The target is a ferredoxin from Verrucomicrobiota, or possibly one domain of it.

Target sequence: MSRSLSSGLKKAGIAGAKKHLFLCLGPDCCSPREGEKVWDFLKSESKDLHLEVMRTKVGCFRICTRGPWLVVYPEGIWYAQVTVERCRRILMEHILGGKPVTEWIVAENDLGRPTKM

Starting antibody Fv, with VH and VL each numbered sequentially: VH: DVQLQESGPSLVKPSQTLSLTCSVTGDSITRNAWSWIRKFPGNRLEYMGYVYYGDTAIYNPSLKSRISITRDTSKNQYYLDLNSVTTEDTATYYCANAQLDYWGQGTLVTVSA VL: DIVLTQSPATLSVTPGNSVSLSCRASQSVLNFLHWYQQKSHESPRLLIKFRSQLESGIPSRFSGSGSGTDFTLSINSVETEDFGMYFCQQSYSQPSTFGGGTKLEIK

Predicted structure:
């Protein structure tokens, strides 16, 4: 049951997405069961809200602790220990509202300019 | 294309409630977060607050005792109620989505006796 | 509240020249800094979001840079339709706040 390239690109949302969400769900950063709960929520909520986002499972960000990690590009915001409840707030406040959930940000780098001068 | 249109009175007396409606077309209001912004004489802009999923609203603390932002998904509208207005609430009021990439045309509301 | 200070208050420029508009925050807003244009008789228009992301439909002569507390909107080769008011806005901390604006006018 192969999928055409065109169909795959459309389902991934590449042409229409405004942001790319990356979720690290283990096993090294967190319990795989907890990571899968967050992924399933992210998938269903993104669809229900018709968010203009791509979403990608990540096996490892090379941090390997304090997961699940949710990373938002293009703004380059790294959220740690993302539960379903935290994911919900991030979608509502950051993705829809443009306002970070600052208490959960661990790192920021939008890759847009050098941080060293 | 998403379009927003403010409606409501252009003149409100001091101590009354300013009530505005934003009508949204081109998308369901359930799929975004929606805000009110006002521009005072002298070009000062103020983010008043926004409402999103589950009818949760976040308000500017300077207004939180007087402001209510609500929505009616069946009419695809959301609302501003600002209580106990004074002449200092005279401004152009805009509806917009919370990220401010879609704006209404703005409506001037004057508060005077 | 985070105060955003825009400078200069008024900037006169001959079309074809380039300009830079400054926005300084009273504390870090990371990259949660956005730029708007407002022409006479129009609603504000989003130009740049999250420091440097150009909004769809905005000409590439507009760009944003800076970080933390110091931000710049640059307009390369100003065109006559660019004259108007420019505002910065932070969405990092509640309440979200706007700068006082810079008026760009023809010299």
């Amino acid at each position: 049951m192969s999928r055409s390239l065109s169909s795959g690109l459309k389902k991934a949302g590449i042409a229409g997405a405004k942001k790319h969400l990356f979720l690290c769900l283990g096993p090294d950063c967190c319990s795989p069961r907890e990571g899968e709960k967050v992924w399933d929520f992210l998938k269903s909520e993104s669809k229900d809200l018709h968010l203009e986002v791509m979403r990608t499972k990540v096996g490892c960000f090379r941090i390997c602790t304090r997961g699940p990690w949710l990373v938002v590009y293009p703004e380059g915001i790294w959220y740690a220990q993302v539960t379903v409840e935290r994911c919900r707030r991030i979608l509502m406040e950051h993705i829809l509202g443009g306002k970070p959930v600052t208490e959960w940000i661990v790192a920021e780098n939008d890759l847009g300019r050098p941080t060293k001068m | 294309d998403v379009q927003l249109q403010e409606s409501g009175p252009s003149l409100v007396k001091p101590s009354q409630t300013l009530s505005l409606t934003c009508s949204v077309t081109g998308d369901s209001i359930t799929r975004n977060a929606w805000s009110w912004i006002r521009k005072f004489p002298g070009n000062r802009l103020e983010y008043m607050g926004y409402v999103y999923y589950g009818d949760t609203a976040i308000y500017n603390p300077s207004l939180k005792s007087r402001i209510s932002i609500t929505r009616d998904t069946s009419k695809n509208q959301y609302y501003l109620d600002l209580n106990s207005v004074t002449t200092e609430d005279t401004a152009t009021y805009y509806c917009a989505n919370a990220q401010l990439d879609y704006w209404g045309q703005g409506t001037l509301v004057t508060v005077s006796a | 509240d985070i105060v955003l200070t825009q400078s200069p208050a008024t900037l006169s420029v001959t079309p074809g020249n380039s300009v830079s508009l400054s926005c300084r925050a009273s504390q870090s807003v990371l990259n949660f800094l956005h730029w708007y244009q407002q022409k006479s008789h129009e609603s504000p228009r989003l130009l740049i979001k999250f420091r440097s992301q150009l909004e769809s439909g905005i000409p590439s002569r507009f760009s944003g840079s800076g970080s933390g507390t110091d931000f710049t909107l640059s307009i390369n080769s100003v065109e006559t339709e660019d004259f108007g008011m420019y505002f910065c806005q932070q969405s990092y901390s509640q309440p979200s706040t706007f700068g006082g604006g810079t008026k760009l006018e023809i010299k």

Every structure and effect described here comes from a computer prediction, not a measurement.

## Mutant 1: VH tyrosine 52 to leucine

VH Tyr52, in CDR-H2, rests against Met92 on a target helix. Applied to the starting design, the swap to leucine is predicted to disfavor binding strongly.

The mutant has no reliable binding pose, so its contacts cannot be read. Leucine is hydrophobic enough to suit a methionine, which suggests that the site needs something more, perhaps tyrosine's flat ring or its hydroxyl.

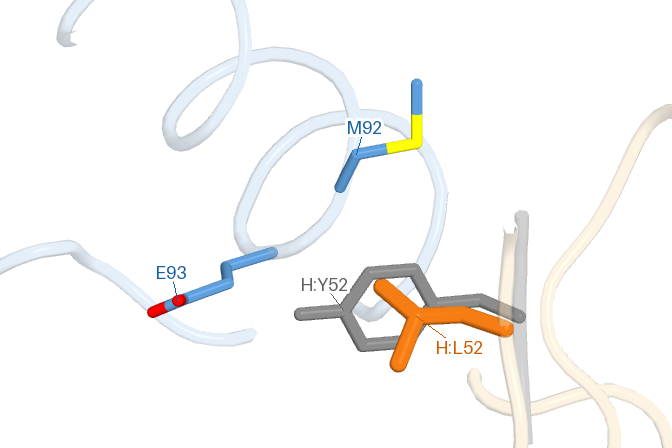
VH tyrosine 52 to leucine, overlaid on the earlier pose near Met92 and Glu93, with the old side chain gray, the new one orange and target residues blue. The close-ups each come from a single predicted structure, whose polar contacts are dashed; only those that persist from model to model count as bonds in the text.

## Mutant 2: VH alanine 98 to aspartate

VH Ala98, in CDR-H3, lies against target Gly97 at the end of a helix. With aspartate here, predicted binding deteriorates sharply.

No dependable complex emerges. A helix's C-terminal end exposes carbonyl oxygens, so a carboxylate pressed against it would probably be repelled, as well as cramped in a space that suits a methyl group.

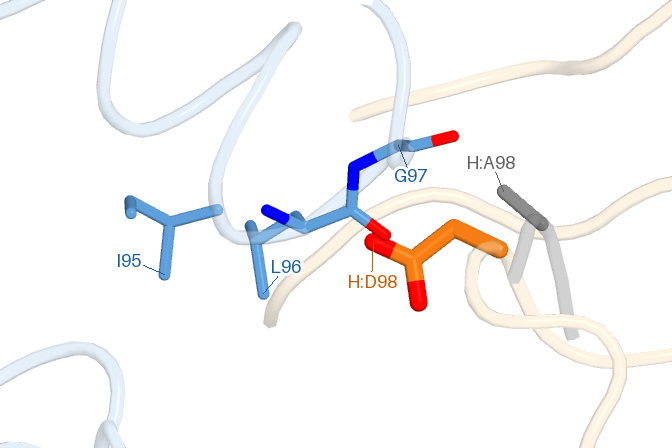
VH alanine 98 to aspartate, superimposed on the earlier pose beside target Ile95, Leu96 and Gly97.

## Mutant 3: VL leucine 30 to phenylalanine

VL Leu30, in CDR-L1, touches only Glu108 on a target strand. If the swap to phenylalanine is tested, it should come out ahead of the starting design, and this mutant becomes the working design.

The ring spreads across target Glu75, Ile77, Glu108, Asn109 and Asp110. Its neighbors adjust: VL Tyr92 takes over packing and hydrogen bonding to target Glu108 from VL Asn31, VL Phe32 reaches target Glu75, and VL Gln53 leaves target Pro74. The gain probably comes from a broader nonpolar surface covering the isoleucine and the carbon portions of the polar residues around it.

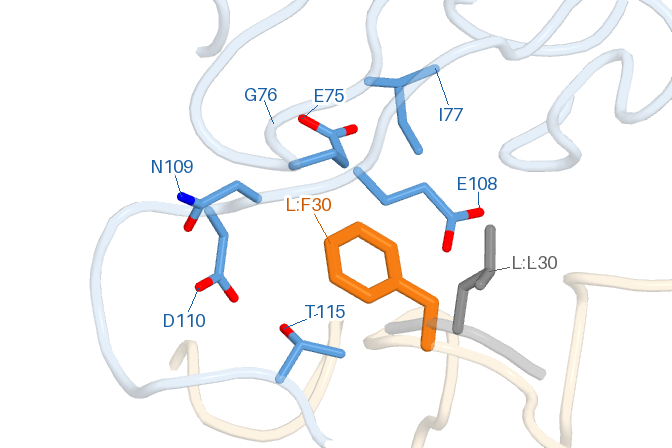
VL leucine 30 to phenylalanine, with target Glu75, Ile77, Glu108, Asn109 and Asp110.

## Mutant 4: VL serine 91 to glycine

VL Ser91, in CDR-L3, hydrogen-bonds to the backbone of target Gly98. Applied to the working design, the swap to glycine is predicted to be binding-neutral, and serine stays.

The glycine only grazes target Gly98, Lys99 and Pro100, and the hydrogen bond is gone. That bond apparently adds little, perhaps because water can satisfy the same backbone group about as well.

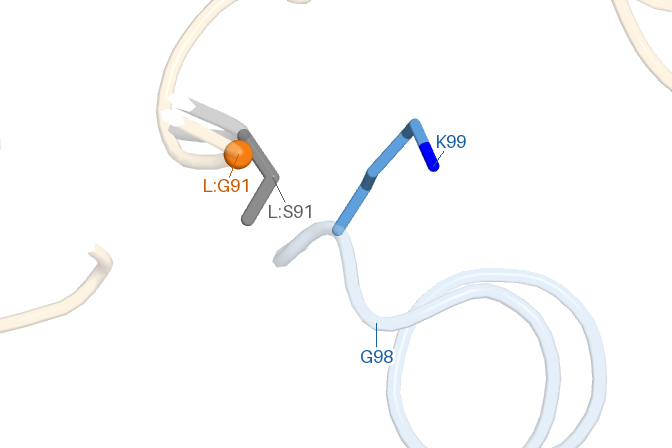
VL serine 91 to glycine, next to target Gly98 and Lys99.

## Mutant 5: VH arginine 31 to histidine

VH Arg31, in CDR-H1, leans on His50 in a target loop. Modelled binding falls steeply after the swap to histidine.

The mutant cannot be placed on the target with confidence. Histidine is shorter and mostly uncharged, so it may fail to reproduce the way arginine's long chain and flat guanidinium group can lie against a ring.

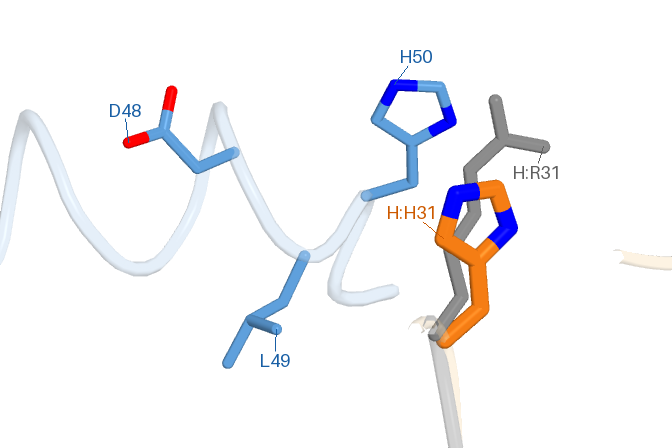
VH arginine 31 to histidine, overlaid on the earlier pose near target Asp48, Leu49 and His50.

## Mutant 6: VH glutamine 99 to valine

VH Gln99, in CDR-H3, hydrogen-bonds to the backbone of target Ile95 and Leu96 and fits against Leu96, Gly97 and Gly98. A valine mutant is expected to land far behind the working design.

Its position on the target is uncertain. Glutamine's amide seems to cap the end of the target helix, a job that a short, branched hydrocarbon cannot do. Backbone hydrogen bonds thus appear to differ in value, since the one from VL Ser91 is dispensable.

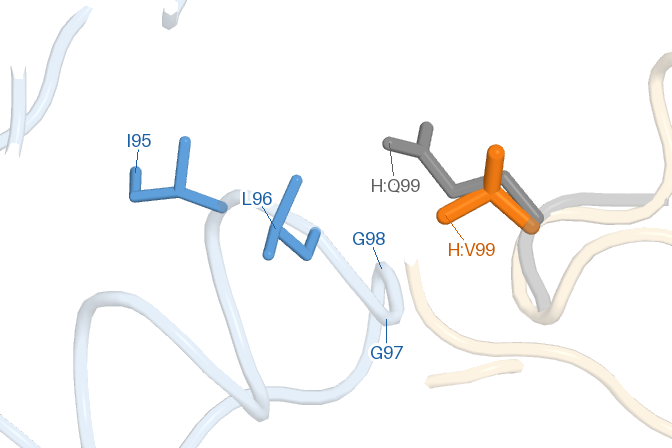
VH glutamine 99 to valine, set on the earlier pose against target Ile95, Leu96, Gly97 and Gly98.

## Mutant 7: VL tyrosine 92 to tryptophan

VL Tyr92, in CDR-L3, contacts target Pro100, Thr102 and Glu108, and hydrogen-bonds to that glutamate. The swap to tryptophan is computed to work heavily against binding.

No trustworthy pose results. Tryptophan remains aromatic, but it is wider and carries its hydrogen-bond donor in a different place. It plausibly cannot both sit on the proline and reach the glutamate.

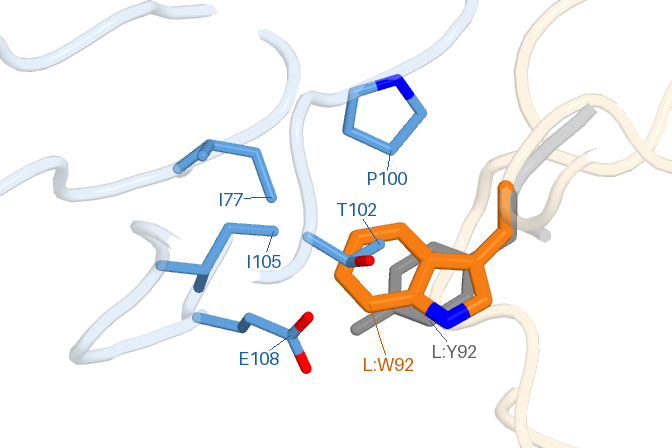
VL tyrosine 92 to tryptophan, superimposed on the earlier pose near target Pro100, Thr102 and Glu108.

## Mutant 8: VH tyrosine 52 to glycine

In the working design, VH Tyr52 covers target Met92 and Glu93 and also hydrogen-bonds to Glu93. Predicted binding becomes much weaker after the swap to glycine.

The complex is left poorly defined. Glycine removes the whole side chain and may also loosen the loop. Taken with the leucine mutant, this suggests that the site relies on tyrosine's combination of a ring and a polar tip.

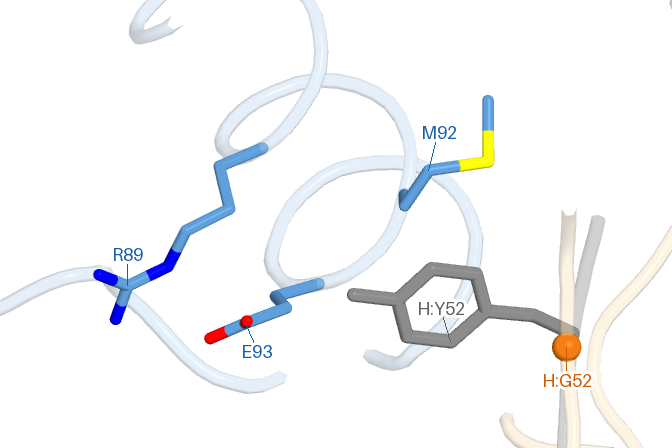
VH tyrosine 52 to glycine, overlaid on the earlier pose beside target Arg89, Met92 and Glu93.

## Mutant 9: VL phenylalanine 50 to arginine

VL Phe50, in CDR-L2, lies against Glu75 in a target loop. If arginine is tested here, it should finish well below the working design.

Although arginine could in principle pair with the glutamate, no credible binding pose appears. The ring may matter as a rigid packing surface that a flexible, charged chain cannot replace. A nearby acid is not enough to make a positive charge useful.

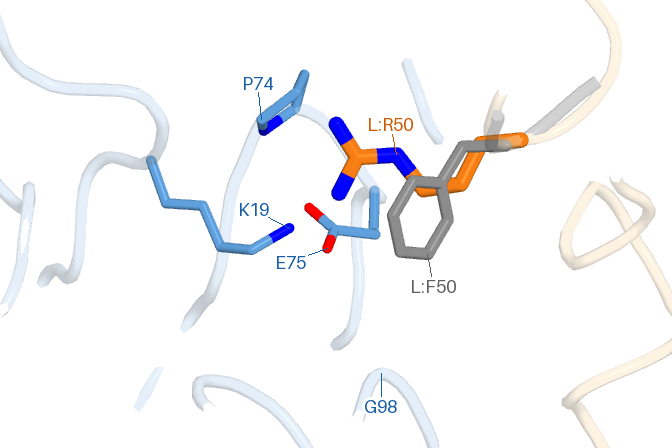
VL phenylalanine 50 to arginine, set on the earlier pose near target Lys19, Pro74, Glu75 and Gly98.

## Mutant 10: VL phenylalanine 32 to leucine

VL Phe32, in CDR-L1, nestles among target Glu75, Ile77, His94, Gly98 and Pro100. In the working design, the swap to leucine is predicted to disfavor binding severely.

The modelled arrangement is too uncertain to give new contacts. The phenyl ring bridges strand, helix and loop residues of the target, and the smaller leucine probably leaves that meeting point underfilled.

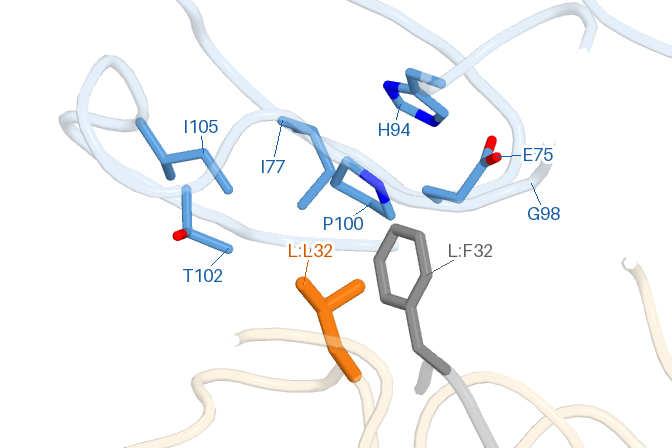
VL phenylalanine 32 to leucine, among target Glu75, Ile77, His94, Gly98 and Pro100.

## Mutant 11: VL arginine 51 to phenylalanine

VL Arg51, in CDR-L2, forms a salt bridge with target Asp110. Computed binding deteriorates greatly once phenylalanine takes its place.

The mutant finds no convincing place on the target. A phenyl ring offers the aspartate neither a countercharge nor a hydrogen bond, so losing the salt bridge is the likely cause.

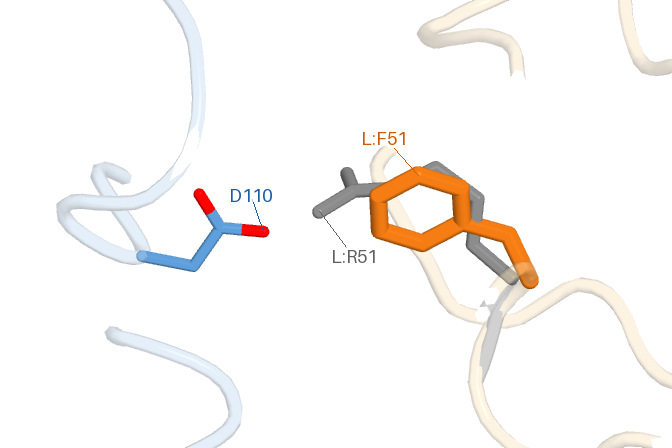
VL arginine 51 to phenylalanine, overlaid on the earlier pose next to target Asp110.

## Mutant 12: VH arginine 31 to glycine

This swap returns to VH Arg31 and its contact with target His50. The glycine mutant is expected to trail the working design by a wide margin.

Again the pose is unresolved. If histidine's only problem were an awkward fit, removing the side chain might relieve it. The result instead suggests that arginine itself contributes something.

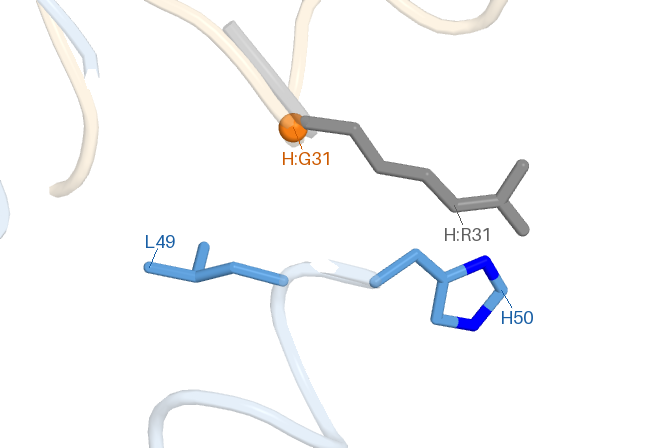
VH arginine 31 to glycine, superimposed on the earlier pose beside target Leu49 and His50.

## Mutant 13: VH tyrosine 53 to proline

VH Tyr53, in CDR-H2, touches target Met92. Applied to the working design, the swap to proline is predicted to favor binding strongly, and it is carried forward alongside VL Phe30.

Pro53 sits against both Met92 and Leu96 of the target, and its backbone hydrogen-bonds to target Arg88. VH Ala33 also comes into contact with target Leu96, as in the starting design, while VH Ala98 loses its packing against target Gly97. The compact, rigid ring probably lets the loop settle closer to the hydrophobic face of the helix and holds its backbone in position for the arginine.

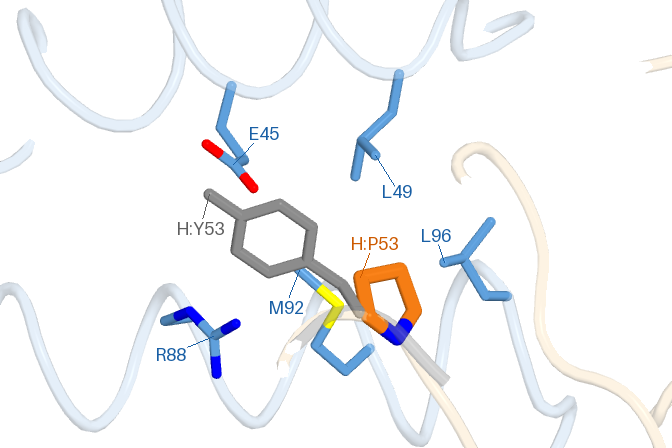
VH tyrosine 53 to proline, with target Leu49, Arg88, Met92 and Leu96.

## Mutant 14: VH glycine 54 to lysine

VH Gly54, next to the new proline, just brushes target Arg88. Predicted binding declines after the swap to lysine, so glycine is kept.

The lysine makes no lasting contact with the target, and the hydrogen bond from VH Pro53 to target Arg88 disappears. Elsewhere, VL Arg51 ends up near the like-charged target Arg113. Lysine may repel Arg88, or the loop may need a backbone shape that glycine adopts more easily.

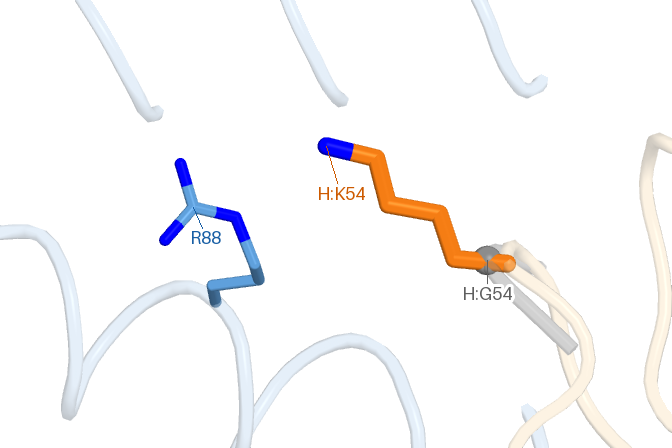
VH glycine 54 to lysine, near target Arg88.

## Mutant 15: VH arginine 31 to threonine

In the current working design, VH Arg31 lies along both Leu49 and His50 of the target. If threonine is tested, it should come out far behind.

No well-supported complex is obtained. Histidine, glycine and threonine all lack arginine's reach and full positive charge. Either could matter, and the modest contacts seen do not fully explain such large losses.

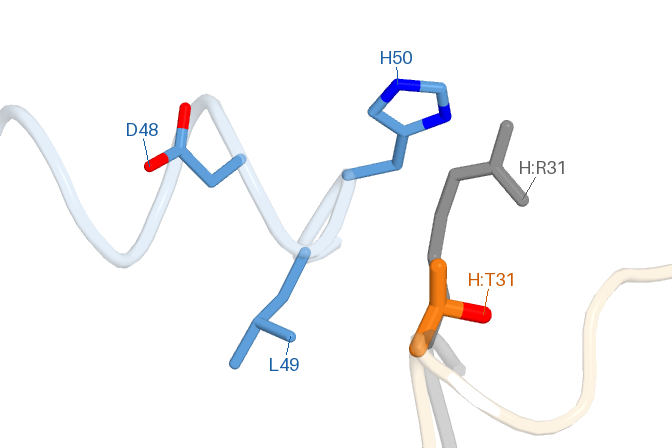
VH arginine 31 to threonine, set on the earlier pose near target Asp48, Leu49 and His50.

## Mutant 16: VL phenylalanine 30 to tyrosine

VL Phe30 spans target Glu75, Ile77, Glu108, Asn109 and Asp110. The swap to tyrosine is predicted to disfavor binding markedly.

The added hydroxyl is enough to leave the pose in doubt. It may crowd the target or become buried without a well-placed partner, despite the polar groups nearby. With leucine also predicted to be weaker, the site appears to prefer a ring with no polar tip.

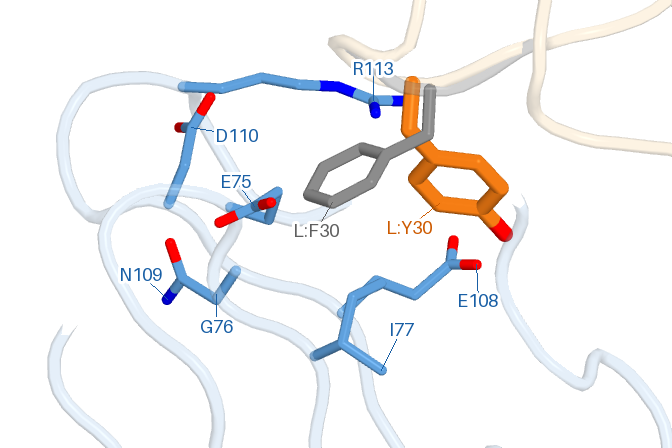
VL phenylalanine 30 to tyrosine, overlaid on the earlier pose near target Glu75, Ile77, Glu108, Asn109 and Asp110.

## The resulting design and the target's preferences

The best design overall combines VL leucine 30 to phenylalanine with VH tyrosine 53 to proline. It is predicted to bind far better than the starting design, with a confidently modelled interface.

Final sequence: VH: DVQLQESGPSLVKPSQTLSLTCSVTGDSITRNAWSWIRKFPGNRLEYMGYVYPGDTAIYNPSLKSRISITRDTSKNQYYLDLNSVTTEDTATYYCANAQLDYWGQGTLVTVSA VL: DIVLTQSPATLSVTPGNSVSLSCRASQSVFNFLHWYQQKSHESPRLLIKFRSQLESGIPSRFSGSGSGTDFTLSINSVETEDFGMYFCQQSYSQPSTFGGGTKLEIK

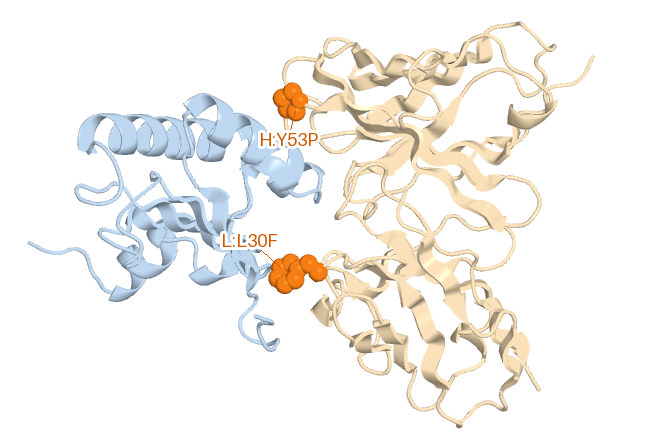
The whole final complex, with the target pale blue, the binder pale orange and the side chains that differ from the start as orange spheres.

On the VH side, the predictions favor a close fit to the target helix that carries Arg88, Met92, Glu93 and Leu96. That means tyrosine at VH 52, compact proline at VH 53 and glycine at VH 54. At the helix end, they favor small alanine at VH 98 and glutamine at VH 99 to bond with the target backbone. Arginine is preferred at VH 31, against target Leu49 and His50. VH Tyr47 and Tyr50 contact target Lys99, but their importance is untested.

On the VL side, the predictions favor phenylalanine at positions 30, 32 and 50, over the target surface around Glu75 and Ile77. They also favor arginine at VL 51 for target Asp110, and tyrosine at VL 92 for target Pro100 and Glu108. VL 91 accepts either serine or glycine.

The predictions argue against adding charge at VH 54, VH 98 or VL 50, shortening VH Arg31, and removing the polar groups of VH Gln99 or VL Arg51. Even conservative swaps of the rings at VH 52 and VL 30, 32 and 92 fare poorly, so a binder for this target is expected to need the particular shape and polarity that each site prefers.